Mutating a minibinder against Csx16

The target is the bacterial CRISPR-associated protein Csx16.

Target sequence: MTVWLVSRHPGAGEWVRRQGIRVDRQVEELDPAQVAAGDVVLGTLPLHLAAAVCERGARFWALSLDVPREWRGRELSAGDMDRLGARLEEFRVERRPGTRPEPAAAGEEEGR

Starting binder sequence: SKRRDYYLVEKNGEPQGAYPMRDKDGELVELSLSHSLAIAEEVAELFKASGGKTFADFDAFAEENADRLNAIADRYIALERQ

Folding the sequences together gives this model.
Amino acid sequence: MTVWLVSRHPGAGEWVRRQGIRVDRQVEELDPAQVAAGDVVLGTLPLHLAAAVCERGARFWALSLDVPREWRGRELSAGDMDRLGARLEEFRVERRPGTRPEPAAAGEEEGR
Amino acid sequence: SKRRDYYLVEKNGEPQGAYPMRDKDGELVELSLSHSLAIAEEVAELFKASGGKTFADFDAFAEENADRLNAIADRYIALERQ
């Protein structure tokens, strides 16, 4: 089991460790092909990567903050993150197709 | 034809919502987690206001409210692209 931290904030690793959580690897960008079933991923992912992580049998914990508008884009220390209400919340993300089937002309499709 | 491909999102084991994987032109989108969570939060408020509690309720809600869900998603897609 590998515990990944995905964050661009230098303070995120320290903050996570202050919660008593082991971090085995910290990366700015996650390659989901490196994630094994039973792994734990912490931090920030776009939905398509969160879905990929969950599909591989890993757990995903988003690092959530209440960032005021004037703070957007700033580098945050672990102390800043505490002040902004940083927390870990488990998310599960699944892909679902829409309700519109692809139209197909009858008789033009060979068997599948 | 109103519901797009979407991500179904649970937070701490509770259904939060669904929103399109694609923009209005059918192109796949990549949203930051903060914008994705903001969509999920707005959708969850609408879902709760409708009386929904389960994924079965959410699927029906999403079918009935696809235009509203698409509008929420499109707003945050526009913000992401600024």

All structures and binding effects here are computed, and only experiments could confirm them.

1. In this binder, L33Q with E41D is predicted to leave binding about the same. The binder's helical L33 rests against target F60 and A62, whereas glutamine hydrogen-bonds to target S64, so a polar contact may roughly make up for lost nonpolar ones. Binder position 41 has no lasting contact with either side chain, and binder K11 loses its packing against target E89. The starting design remains the template, meaning the best design so far, on which the next variant is built.

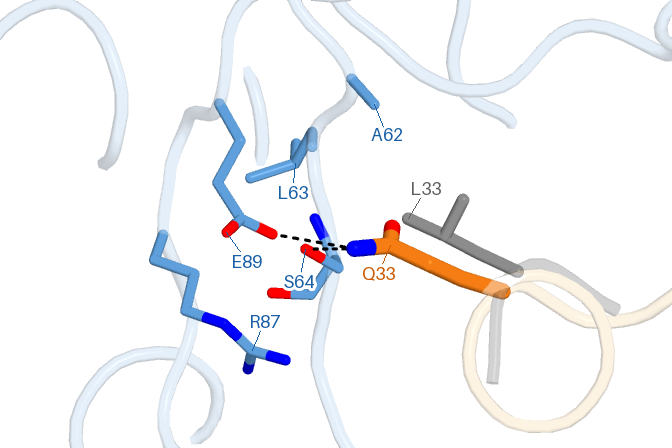
L33Q near target A62, L63, S64, R87 and E89, with the old binder laid onto the new pose, the old side chain gray, the new one orange and target residues blue. The close-ups each come from a single predicted structure, whose polar contacts are dashed; the text follows the consensus of the predictions, so the two can differ.

2. For Y6D with L8E, the model expects binding to fall sharply. In the template, Y6 and L8 lie on the first strand, pair their backbones with target R96 and E94 respectively, and both lean against R96. The variant has no reliable pose. Acids might look attractive beside an arginine, but they probably cover its long side chain less well, and target E94 could repel them. Neither mutation is kept.

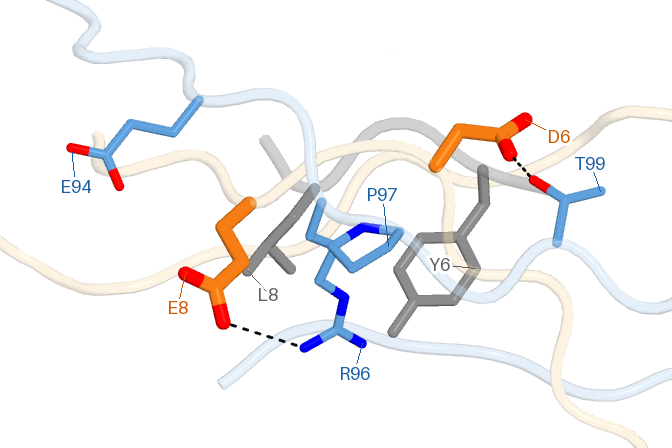
Y6D and L8E with target E94, R96, P97 and T99.

3. With L8H and E63Q, the binder appears in the model to hold the target less tightly. Binder H8 keeps the backbone bond to target E94 and the contact with R96, while position 63, on the binder's second helix, loses only a faint touch on target T99. The contacts hardly explain the decline, though polar histidine may fit less well than leucine. The template stands.

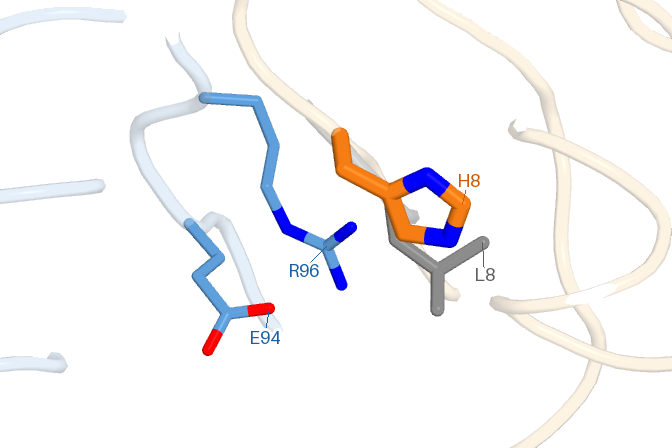
L8H with target E94 and R96.

4. Relative to the template, S1W, V9I and E10Y make a poorer predicted binder. The template's V9 nestles against target F91 and V93, its E10 pairs with the backbone of target R92, and its S1 only grazes target T99. Larger side chains may crowd the paired strands, but the variant cannot be placed with confidence and no single mutation can be blamed. All are discarded.

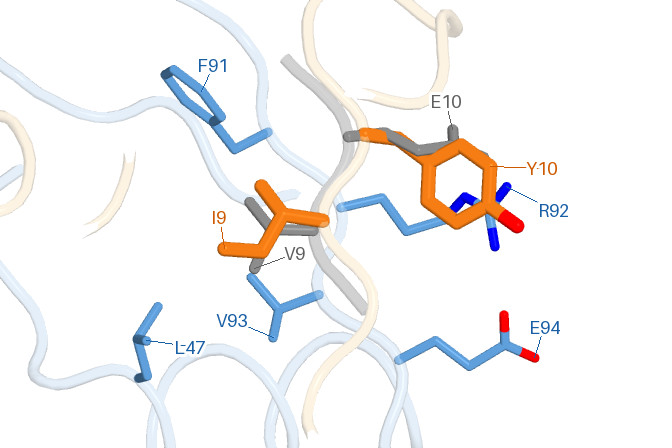
V9I and E10Y with target L47, F91, R92, V93 and E94.

5. The next change is R4M with L33F, and the predicted hold on the target is looser. The template's R4, in a loop, only brushes target P97 and G98, while its L33 meets target F60 and A62. A rigid aromatic ring might fit that spot less easily than leucine, although without a dependable pose this is conjecture. The template is unchanged.

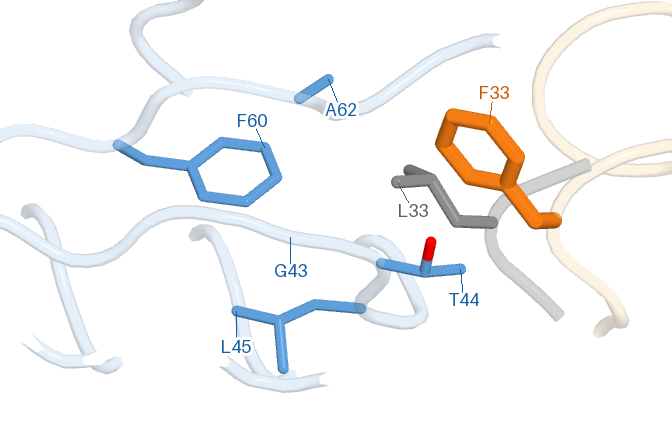
L33F with target G43, T44, L45, F60 and A62.

6. In this binder, S1D, E10D and S36M are predicted to reduce binding greatly. Again no trustworthy pose emerges. The template's small S36 sits against target L47, where methionine may lack room. Aspartate also tends to be a poor strand former, so at binder position 10 it could unsettle the pairing with target R92. None of these mutations carries forward.

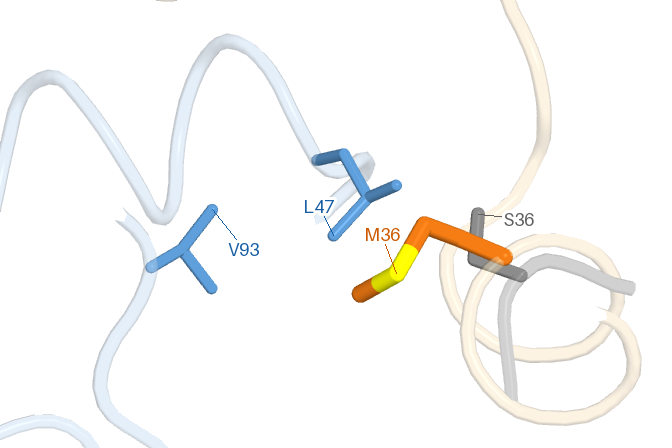
S36M with target L47 and V93, the variant laid onto the earlier design's pose.

7. For E10V, E63D and N70L, the model expects binding to rise. Binder V10 keeps the backbone bond and side-chain contact with target R92, and valine's preference for strands may steady that pairing. Binder position 63, formerly just grazing target T99, now lies against target R100 with a backbone hydrogen bond, while position 70 stays out of contact. Elsewhere, binder L33 and L37 gain contact with target L47 as Y7 loses it, and binder V9 and K11 stop packing against target V93 and E89 respectively. The credit cannot be divided, and all three mutations enter the template.

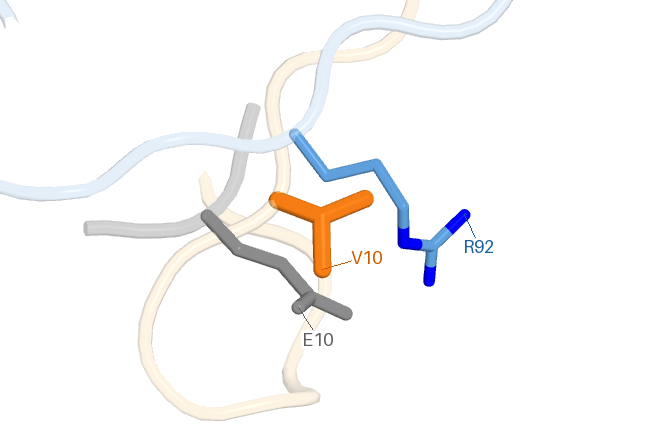
E10V with target R92.

8. With Y7F and L33Q, the binder is predicted to grip the target more tightly. Binder F7 touches the same target residues as tyrosine did: H48, A51, V93 and R95. Binder Q33 gives up leucine's contact with target L47, stays against T44 and A62, and adds hydrogen bonds to the target backbone at G43, L45 and L63. Binder R3 also gains a backbone bond with target T99. An amide suits exposed backbone and plausibly helps here, yet L33Q brought no net gain in variant 1, so its value may depend on the surrounding sequence. This variant becomes the template.

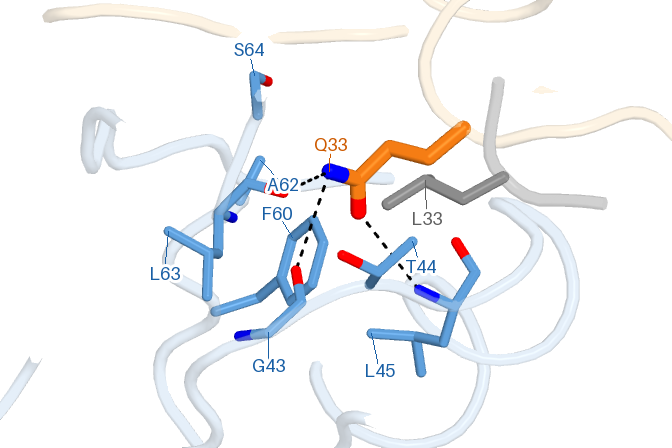
L33Q with target G43, T44, L45, A62 and L63.

9. Relative to the template, Y6I with Q33Y makes a far poorer binder in the prediction. Binder Y33 loses glutamine's hydrogen bonds and merely skims target D66 and R87. Binder I6 keeps its backbone bond to target R96 but no longer covers that residue. The whole pose shifts, with binder Y19 and M21 leaving target L47 and R95, and new contacts such as binder V9 against target V93 apparently fail to compensate. Both mutations are dropped.

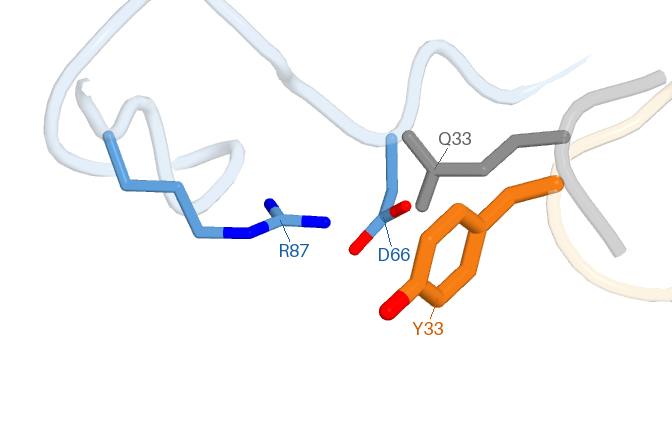
Q33Y with target D66 and R87, the old binder laid onto the new pose.

10. The change is now F7Y with Q16H, and the computed hold is tighter. The restored binder Y7 meets the same target residues as phenylalanine, H48, A51, V93 and R95. On the binder's second strand, H16 just reaches target F91, where glutamine made no lasting contact. These small differences do not explain the gain, but they caution against crediting Y7F in variant 8. The template takes both mutations.

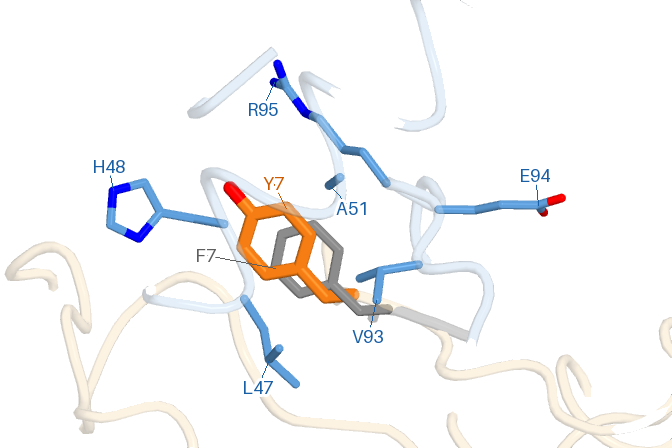
F7Y with target L47, H48, A51, V93, E94 and R95.

11. In this binder, Y6M with V10F sharply reduces predicted binding. Both positions keep their backbone bonds and packing, with target R96 and R92 respectively, and F10 additionally reaches target E94. Binder R3 moves against target G98 and R96, bringing positive charges together. That repulsion or the loss of the tyrosine ring may contribute, but the contacts do not clearly account for so large a drop. The template is retained.

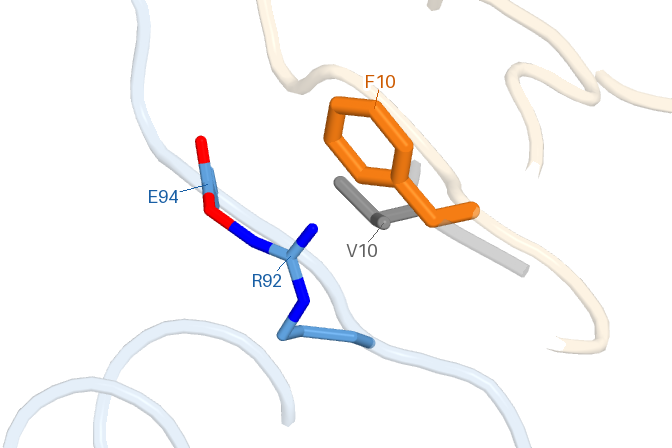
V10F with target R92 and E94.

12. For R3Y, D5W and F55Q, the model expects binding to fall. Binder Y3 settles against target G98 and T99, whereas R3 has no steady partner in the current template. Binder W5 spreads over target R95, R96 and P97 but gives up aspartate's hydrogen bond to the G98 backbone. On the binder's second helix, Q55 lies closer against target R96 than phenylalanine did, and D59 loses its salt bridge to that arginine. The added packing seems not to repay the lost polar interactions, and the variant is set aside.

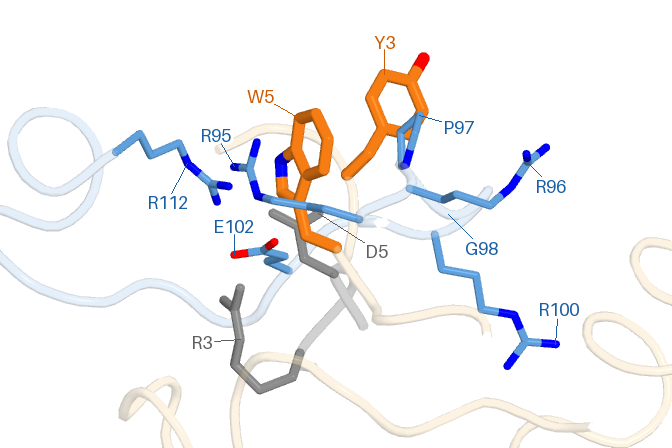
D5W and R3Y with target R95, R96, P97, G98 and R100.

13. With D5Y and Y6V, the modelled binder appears to bind less tightly. Binder Y5 loses the hydrogen bond to target G98 and finds no stable replacement. Binder V6 still pairs with the backbone of target R96 but, like isoleucine earlier, no longer rests against it. Side chains that branch near the backbone may lack the reach for this job. Neither mutation is adopted.

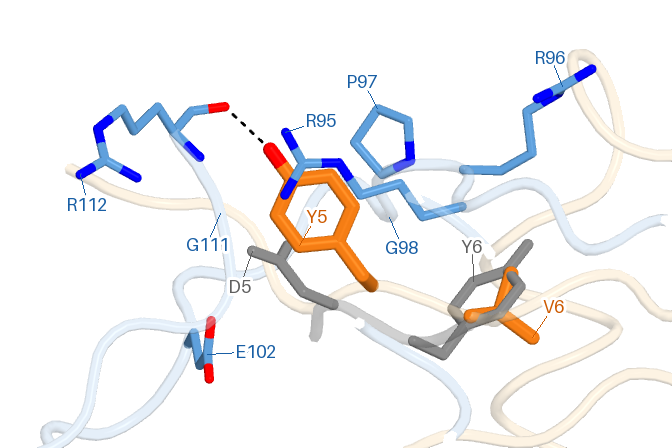
D5Y and Y6V with target R95, R96, P97 and G98.

14. Relative to the template, D5L with E30G gives a weaker predicted binder. Binder L5 cannot make aspartate's hydrogen bond and only brushes target R96, P97 and G98. In another binder loop, glycine removes the side chain that lay against target H48 and probably adds flexibility. Either loss could matter, so D5 and E30 are both plausible contributors. The template stays as it is.

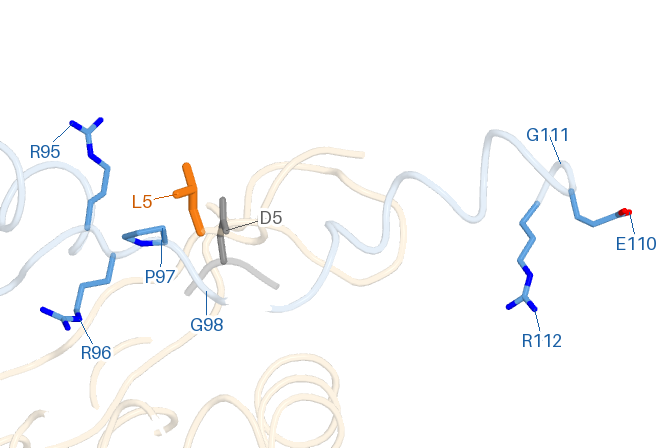
D5L with target R95, R96, P97 and G98.

15. Here the change is L8F with Q33S, and the expected hold is much looser. Binder F8 preserves leucine's contacts and adds packing against target E94. Binder S33 lies against target T44 and L45 and still bonds to the L45 backbone, but loses A62 and the bond to L63. Serine is probably too short to bridge these two stretches of the target, though a cost from the bulkier F8 cannot be excluded. Both mutations are left behind.

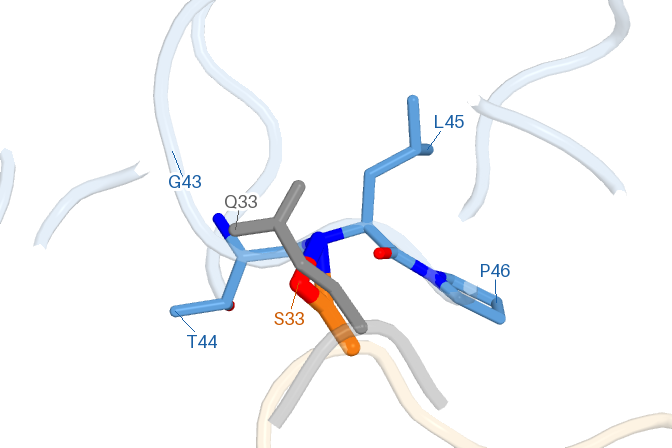
Q33S with target G43, T44, L45 and P46, the old binder laid onto the new pose.

16. In this binder, A18G with F58M is predicted to boost binding. Position 18 is on the binder's second strand and position 58 on its second helix, and neither has a steady target contact before or after. Direct contacts therefore offer no explanation, although altered packing within the binder might adjust how it presents its binding surface. Both mutations are kept.

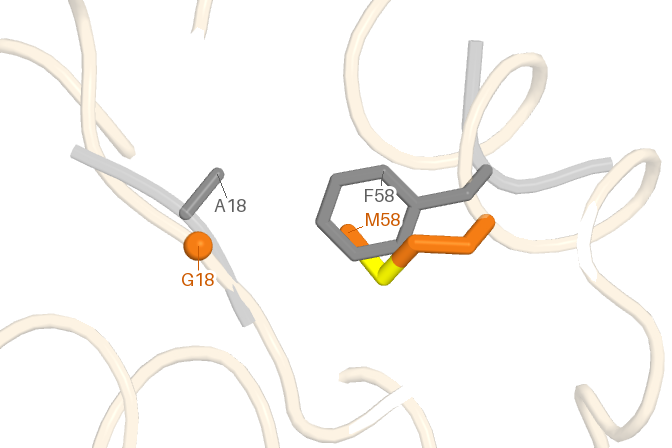
A18G and F58M, with no target residue near enough to be drawn.

Variant 16 is the best design overall, with a confidently modelled interface and far better predicted binding than the start. It carries E10V, Q16H, A18G, L33Q, F58M, E63D and N70L.

Final binder sequence: SKRRDYYLVVKNGEPHGGYPMRDKDGELVELSQSHSLAIAEEVAELFKASGGKTFADMDAFADENADRLLAIADRYIALERQ

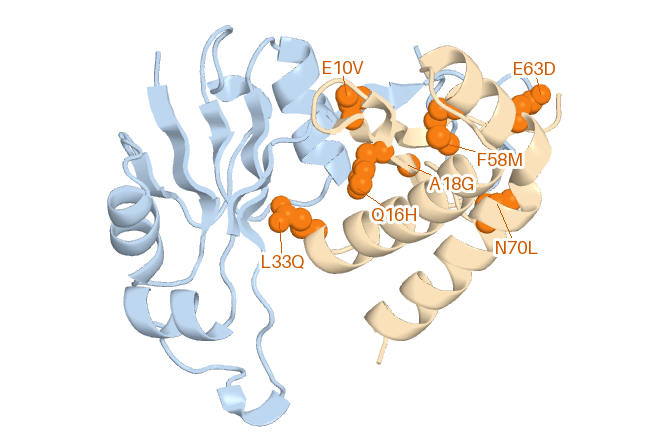
The whole final complex, with the target pale blue, the binder pale orange and side chains that differ from the start as orange spheres.

Against Csx16, the predictions favor a binder strand whose positions 6, 8 and 10 pair with the backbone of target R96, E94 and R92. Its preferred side chains are tyrosine at 6 and leucine at 8 against target R96, an aromatic ring at 7 against target H48, A51, V93 and R95, and compact valines at 9 and 10. From the binder's first helix, they favor a glutamine at 33 long enough to bridge the target backbone at L45 and L63, with small S36 and nonpolar L37 against target L47.

Complementary charges surround this core in the final model: binder D5, K11, R22 and D59 form salt bridges with target R95, E89, E102 and R96 respectively, and D5 also bonds to the backbone of target G98. Because mutations always came in groups, preferences at single positions remain inferences. With that caution, the predictions argue against acids at binder positions 6 and 8, losing the ring at 6, hydrophobic replacements for D5, aromatic residues at 10 or 33, and trading hydrogen bonds or salt bridges for extra bulk.